# Substitutions in a minibinder against a HipA-like domain

The target is the HipA-like C-terminal domain-containing protein from Corynebacterium cystitidis.

Target sequence: MNWEYHALESYRLAGARVAEAQTITVGDTTVLVLQRFDRGQHGQRISFISAMTATGKRDGEAADYLDIVDAIRHISGDIEGDLEELFRRATLNVVLGNTDDHLRNHAFLSRKEHWFLSPAFDVNPNPQLHARRATSIVGAAQFPEEVHALHPLAEECGLTTLRAKQIVEEIIAAAEHWELESVEQ

Starting binder sequence: LQEHLERFKEIIKKQLERVENSNLSDEEKAIRIQLNRNILARYEALVEMAEEHYEGVTEEEEEEEEEEEGN

Predicted starting complex, target first:
């Protein structure tokens, strides 16, 4: 199976909101199947906007996770829950090397006339350690500065120090169960 | 946290051995080796950040922060 499934499962094991995924076998081939999160059970449309739209940023304009924080504070029906999810997602994106996390890869879904941060999607780990991320974290866009920037991001998300500790430690512990690359011998 | 790091280092070491012993092309092996090593580097930095900022933080310390904000 491809590594996208394993990346999404790493997010799920760490407690993040993730797109539903499963594998099926067709002959000797394993195929990744993703459930759309912008459609209801019977195909009805769920309103969806990107973080680019929610922040008012344009293509090519510099973006930071703090822009997403501001968008959440303006439109979210569960500001505290969405800010906690954003921090968890940012931490996972940093550790797994998902540097192509541009604003189009962050989105909001409408539920009962309120906006909520969508499940994570389009996760693509970059093998290059020093690749610049598309959306900076409190001004940092590269390793190792972006890792240290997670601390002030947690504060900007309004997390208590204890809650930020809990989230980071959950991710650190969850990593022991990641199957980062399944390779048959 | 250091115990988690040591266990994760072992996990990455085993993954690197599996990649090296696989039937993947040399090019694919190099990419996967780089990916695994660099995930370890990021994980290690995360552990260091957590040790710097969150080691020893308890429920009592959070209560003190709330009292200070209430003043």
């Amino acid at each position: 199976m491809n590594w996208e499934y394993h990346a999404l499962e790493s997010y799920r094991l760490a407690g993040a909101r993730v797109a539903e995924a499963q594998t099926i076998t067709v002959g000797d081939t394993t195929v990744l199947v993703l459930q759309r999160f912008d459609r209801g059970q019977h195909g009805q449309r769920i309103s969806f906007i990107s973080a680019m739209t929610a922040t008012g940023k344009r293509d090519g304009e510099a973006a930071d996770y703090l822009d997403i924080v501001d968008a959440i504070r303006h439109i979210s029906g569960d500001i505290e829950g969405d800010l906690e999810e954003l921090f968890r997602r940012a931490t996972l994106n940093v550790v797994l090397g998902n540097t192509d996390d541009h604003l189009r890869n962050h989105a909001f879904l409408s539920r009962k006339e309120h906006w909520f941060l969508s499940p994570a999607f389009d996760v693509n780990p970059n093998p290059q350690l020093h690749a610049r991320r598309a959306t900076s974290i409190v001004g940092a866009a590269q390793f190792p500065e972006e890792v240290h920037a997670l601390h002030p991001l947690a504060e900007e998300c309004g997390l208590t120090t204890l809650r930020a500790k809990q989230i980071v430690e959950e991710i650190i512990a969850a990593a022991e169960h990641w199957e980062l690359e399944s390779v048959e011998q | 946290l250091q115990e988690h790091l040591e266990r994760f280092k072992e996990i990455i070491k085993k993954q690197l051995e599996r990649v090296e012993n696989s039937n993947l092309s040399d090019e694919e092996k190099a990419i996967r080796i780089q990916l695994n090593r660099n995930i370890l580097a990021r994980y290690e930095a995360l552990v260091e950040m957590a040790e710097e900022h969150y080691e020893g933080v308890t429920e009592e310390e959070e209560e003190e922060e709330e009292e200070e904000e209430g003043n």

All structures here are predicted, and each outcome comes from comparing modelled interfaces, not from measurement.

## The binder's helices and the target's C-terminal region

The first candidate changes binder His4 to Gln, Asn36 to Leu and Glu62 to Asp, and it ranks better than the start. Gln4 gives up a hydrogen bond to target Glu176, while Leu36 adds nonpolar contact with target Leu180. The shorter Asp62 keeps the hydrogen bond to target Thr160 and also bonds to the backbone of Thr161 and Leu162. Either addition could explain the predicted gain. All three substitutions are carried forward as the current lead.

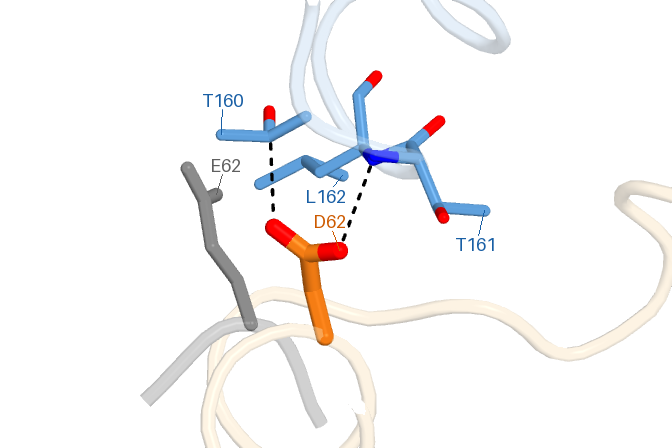
Binder Glu62 to Asp beside target Thr160, Thr161 and Leu162, with the old side chain gray, the new one orange and target residues blue. In every panel, a dashed line is a polar contact in that particular model; only those that persist from model to model count as bonds in the text.

Changing binder Arg32 to Lys, Gln34 to Phe and Tyr54 to Lys gives a predicted loss. In the current lead, Tyr54 hydrogen-bonds to target His151 and lies against Thr161, Ala164 and Lys165, whereas Lys54 only grazes Lys165. Lys32 finds the backbone of target Ser182 and Phe34 reaches Gln128, but these additions may not make up for the missing ring.

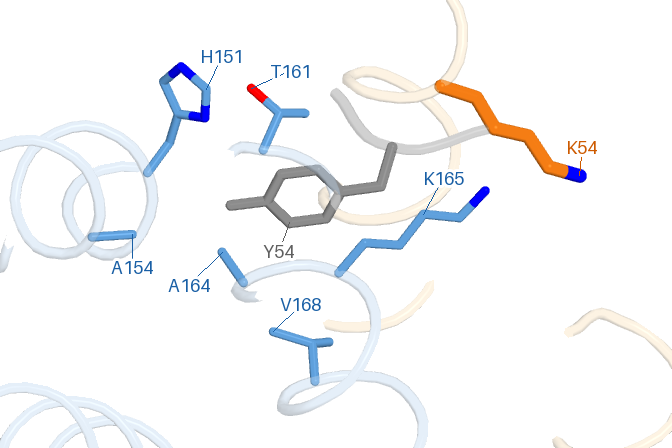
Binder Tyr54 to Lys, near target His151, Thr161, Ala164 and Lys165.

With Gln4 to Leu and Val19 to Lys in the binder's first helix, the candidate ranks worse. Leu4 touches target Ala173 as well as Ile172, but Lys19 loses the valine's contact with target Glu181. The lysine forms no salt bridge despite that nearby acid, which may be part of the cost.

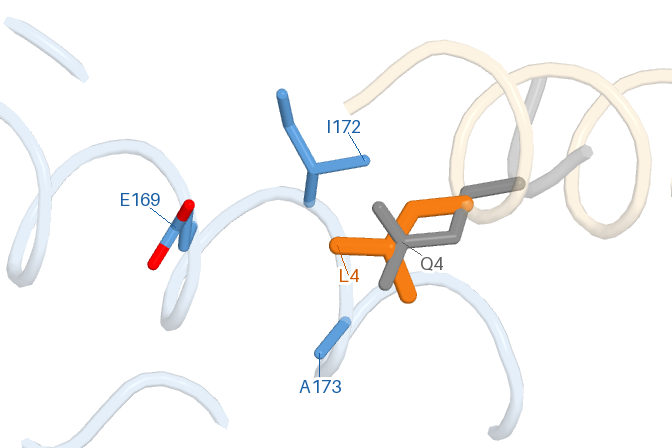
Binder Gln4 to Leu, near target Glu169, Ile172 and Ala173.

Binder Arg42 to Trp, together with Asp62 to Ser, is predicted to impair binding. Tryptophan still fits against target Val95, Gly97, Leu129 and Phe143, but lacks the arginine's hydrogen bonds to the backbone of Asn126 and Gln128. Ser62 lets go of the target altogether. Both sites lose polar contacts, so either could be responsible.

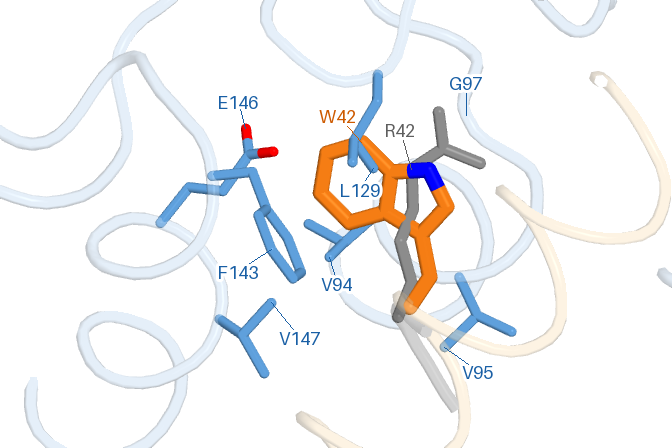
Binder Arg42 to Trp, among target Val94, Val95, Gly97, Leu129 and Phe143.

The next candidate combines binder Gln15 to Leu, Leu35 to Ile and Leu36 to Arg, and ranks worse. Leucine's side chain cannot reproduce the hydrogen bonds from Gln15 to the backbone of target Trp178 and Leu180. Arg36 bonds to the Leu180 backbone but sacrifices nonpolar contact there, and Ile35 no longer reaches target Pro125. The lead's arrangement, polar at 15 and nonpolar at 36, seems to suit this loop better.

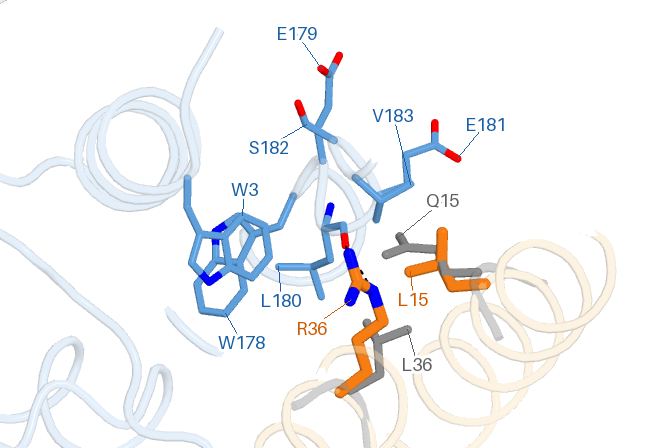
Binder Gln15 to Leu and Leu36 to Arg, along target Trp178, Glu179, Leu180 and Glu181.

## The binder's second helix and its surroundings

On its own, binder Tyr43 to Ile leaves the ranking essentially unchanged. The tyrosine bonds to the backbone of target Ile172 and rests against Ile172 and Ala175, while isoleucine leans on Val95 instead. That contact, with small adjustments elsewhere, apparently compensates. The current lead keeps Tyr43.

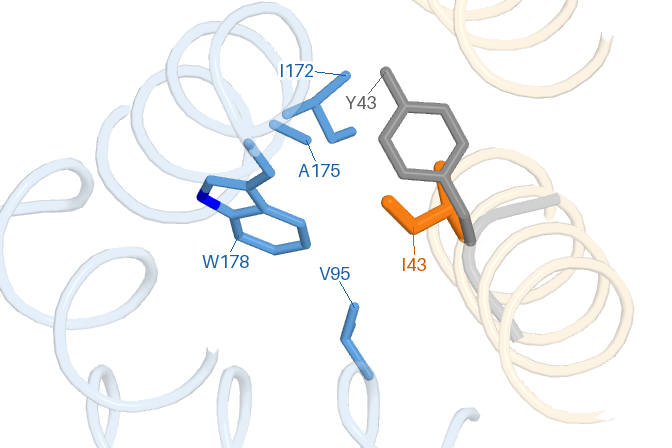
Binder Tyr43 to Ile, near target Val95, Ile172 and Ala175.

Binder Leu24 to Arg and Asn38 to Ser bring a predicted gain. Arg24, in a loop, only brushes the target's tail, and Ser38 stays against target Leu129 while losing a hydrogen bond to the Pro127 backbone. Meanwhile, binder Arg42 switches its backbone partners from target Asn126 and Gln128 to Val94 and Leu129, though this puts it near the like-charged Arg133. The smaller serine may allow that shift, but the contacts offer no clear explanation for the gain. This candidate becomes the current lead.

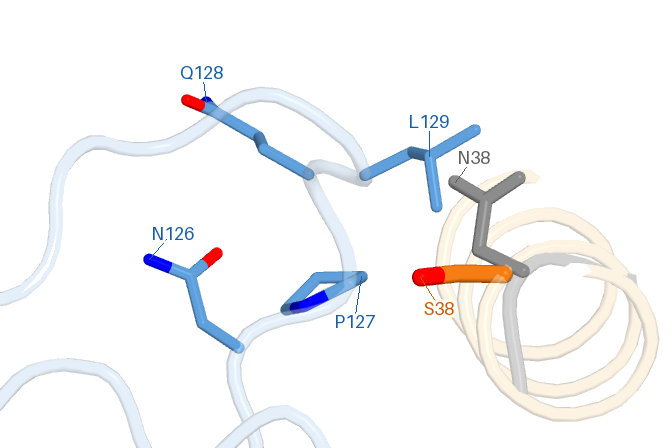
Binder Asn38 to Ser, beside target Asn126, Pro127, Gln128 and Leu129.

Pairing binder Ser38 to Thr with Tyr54 to Gln produces a candidate that ranks worse. Thr38 restores the hydrogen bond to the target Pro127 backbone. Gln54 bonds to target Glu169 but abandons His151, Thr161 and Ala164, and binder Val57 loses its backbone bond to target Lys165. As with Lys54, removing the ring is a plausible cause.

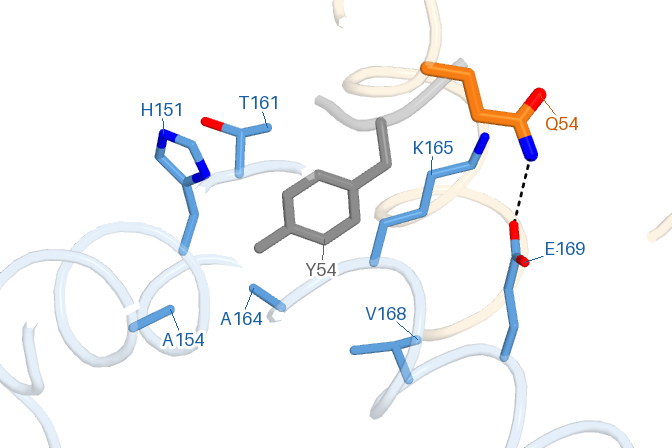
Binder Tyr54 to Gln, near target His151, Thr161, Ala164, Lys165 and Glu169.

Binder Arg18 to Gln, Ala50 to Lys and Glu59 to Phe make no appreciable difference to the ranking. Lys50 reaches target Val168 and forms a salt bridge with Glu169, while Gln18 loses one with target Glu181 and Phe59 drifts from target Leu162. The gains and losses may cancel, and none of these substitutions is kept.

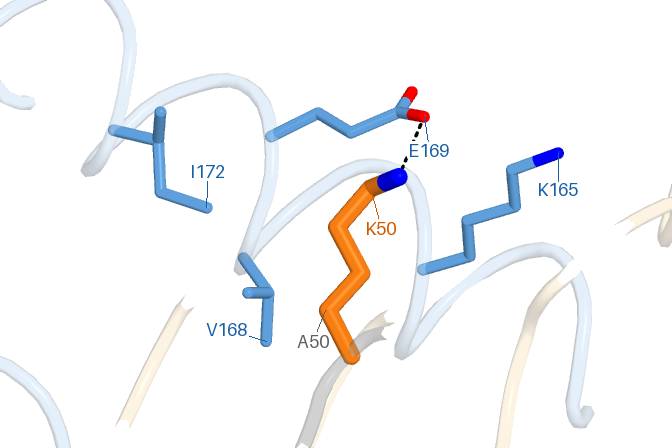
Binder Ala50 to Lys, near target Lys165, Val168, Glu169 and Ile172.

A predicted loss follows binder Ile39 to Thr and Tyr43 to Asp. Thr39 exchanges contact with target Leu96 for Trp178, and Asp43 makes only glancing contact with target Val95, Ile172 and Ala175. Since isoleucine is tolerated at 43, the trouble is probably less the missing tyrosine hydrogen bond than the placing of small polar groups against a hydrophobic surface.

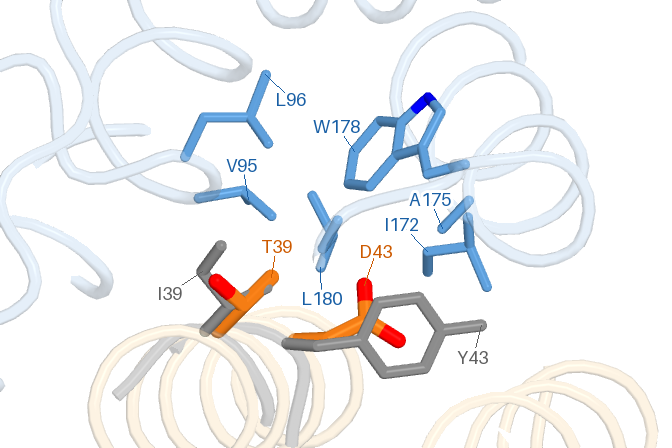
Binder Ile39 to Thr and Tyr43 to Asp, facing target Val95, Leu96, Ile172, Ala175, Trp178 and Leu180.

The candidate carrying binder Arg32 to Pro, Arg42 to Gln and Glu59 to Gln ranks worse. Gln42 keeps the bond to the target Val94 backbone, but loses the one to Leu129 and the lead's salt bridge with Glu146. Gln59 leaves target Leu162. Pro32 trades target Gln185 for Trp3, and proline could also strain the binder's helix, so the cause remains open.

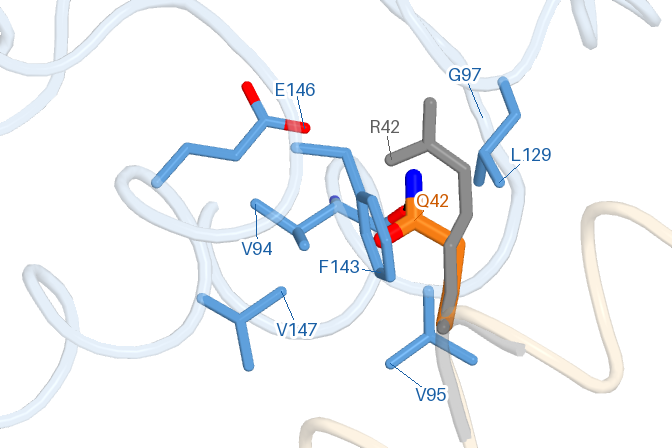
Binder Arg42 to Gln, among target Val94, Val95, Leu129, Phe143 and Glu146.

## The interface's edges and center

The single substitution of binder Leu1 to Gln is predicted to improve binding. Leucine lies against target Glu169 and Ile172, whereas glutamine hydrogen-bonds to Glu169. An amide likely suits this acidic spot at the binder's N-terminus better than a hydrocarbon does. Elsewhere, binder Phe8 gains contact with target Trp178, and binder Arg18 moves its salt bridge from target Glu181 to Glu179. Gln1 joins the current lead.

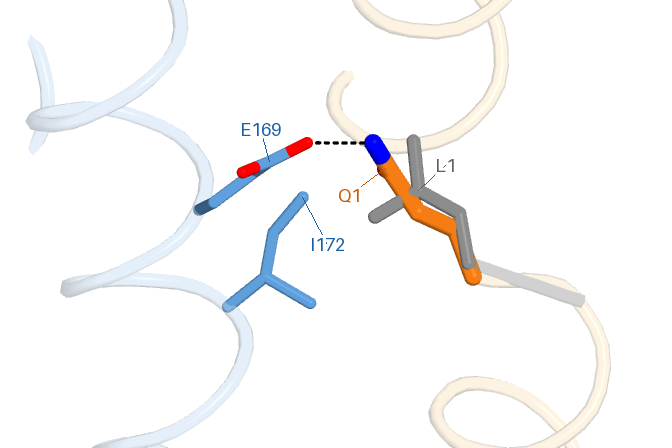
Binder Leu1 to Gln, beside target Glu169 and Ile172.

Binder Gln34 to Phe, now made alone, ranks level with the current lead and is not kept. Both side chains rest on target Pro127, and the ring finds no further partner. This suggests that the earlier loss involving Phe34 came from its companion substitutions, although the lead has changed since then.

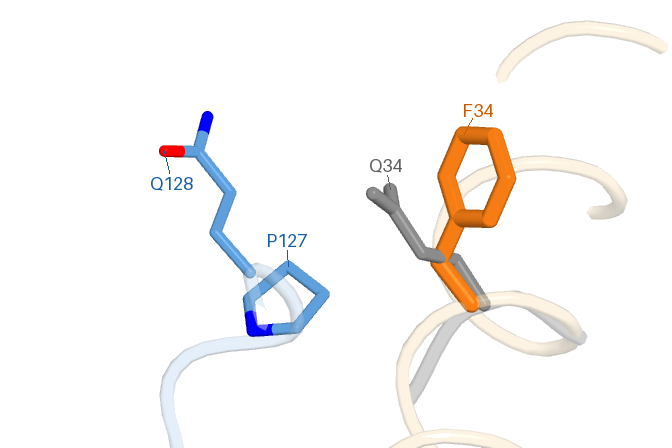
Binder Gln34 to Phe, beside target Pro127 and Gln128.

Changing binder Phe8 to Leu and Leu46 to Met is predicted to impair binding. Leu8 retains target Ala175 but falls short of Trp178. Met46 touches the same target residues as leucine: Thr91, Val95, Val168 and Ile172. However, binder Tyr43 and Val47 lose interactions with target Ile172, hinting that even conservative substitutions can disturb the fit here.

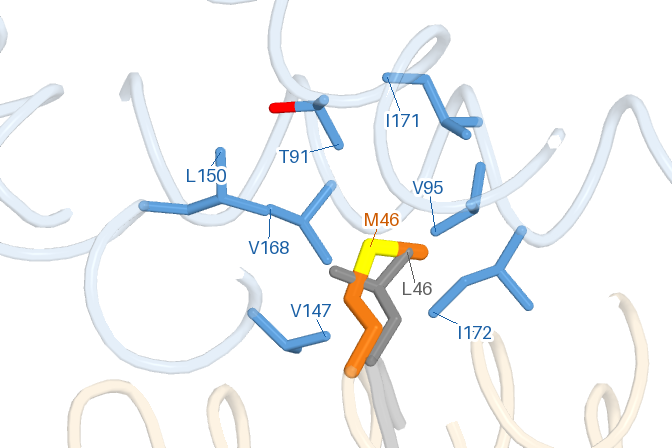
Binder Leu46 to Met, among target Thr91, Val95, Val168 and Ile172.

With binder Arg7 to Thr, Arg24 to Glu and Arg42 to Tyr, the candidate ranks far worse. Thr7 and Glu24 lose hold of the target, where the lead's arginines form salt bridges with Glu176 and Glu181. The binder adopts a different pose, with Tyr42 against target Phe87, Leu150, His151 and Val168. Removing so much positive charge opposite an acidic surface probably undermines the original placement, though no single substitution can be blamed.

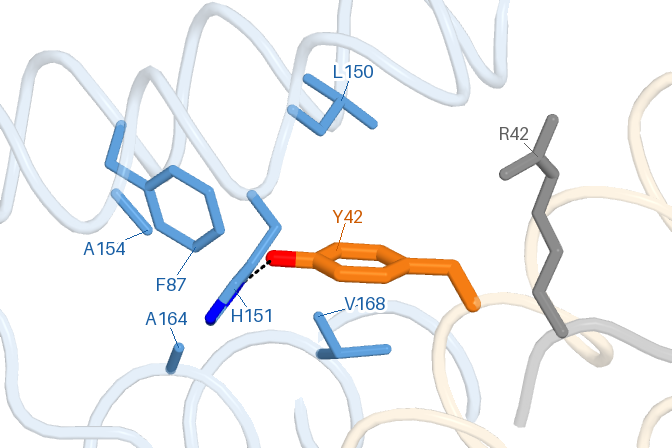
Binder Arg42 to Tyr, with the old binder laid onto the new pose, near target Phe87, Leu150, His151 and Val168.

## What the predictions favor

The best design carries Leu1 to Gln, His4 to Gln, Leu24 to Arg, Asn36 to Leu, Asn38 to Ser and Glu62 to Asp. It ranks far better than the start, and its interface is predicted with confidence.

Final binder sequence: QQEQLERFKEIIKKQLERVENSNRSDEEKAIRIQLLRSILARYEALVEMAEEHYEGVTEEEDEEEEEEEGN

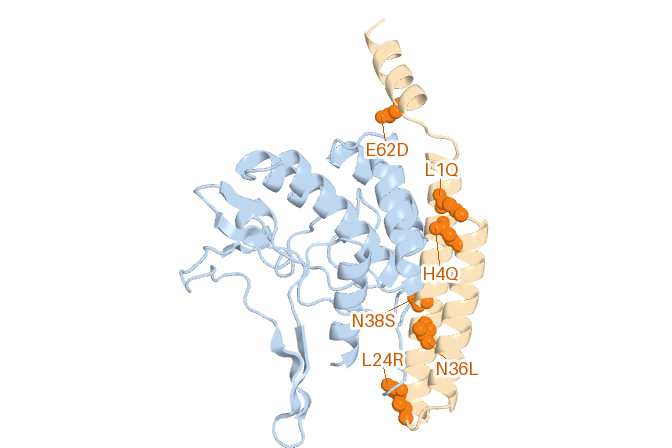
The final complex, with the target pale blue, the binder pale orange and side chains that differ from the start as orange spheres.

The predictions favor a hydrophobic center, with binder Ile39, Leu46 and either Tyr or Ile at 43 covering the region around target Val95, Leu96 and Ile172. Binder Phe8 and Leu36 extend this cover to target Trp178 and Leu180. Arginine is favored at binder position 42, where it combines nonpolar contact, backbone hydrogen bonds and a salt bridge to target Glu146. So is tyrosine at 54, which offers a broad ring and a hydrogen bond to target His151. Every candidate replacing Arg42 or Tyr54 ranks worse, although each also carries other substitutions.

Around this center, the models favor polar partners: binder Gln1 for target Glu169, the only gain traced to one substitution, Gln15 for the backbone from target Trp178 to Glu181, and arginines facing target Glu176, Glu179 and Glu181. Binder position 34 accepts either an amide or a ring. The role of binder Asp62 is less certain, since its early contacts do not persist in the final model. The predictions argue against small polar residues in the hydrophobic center, stripping positive charge from the binder's face, and giving up broad contact for an isolated hydrogen bond.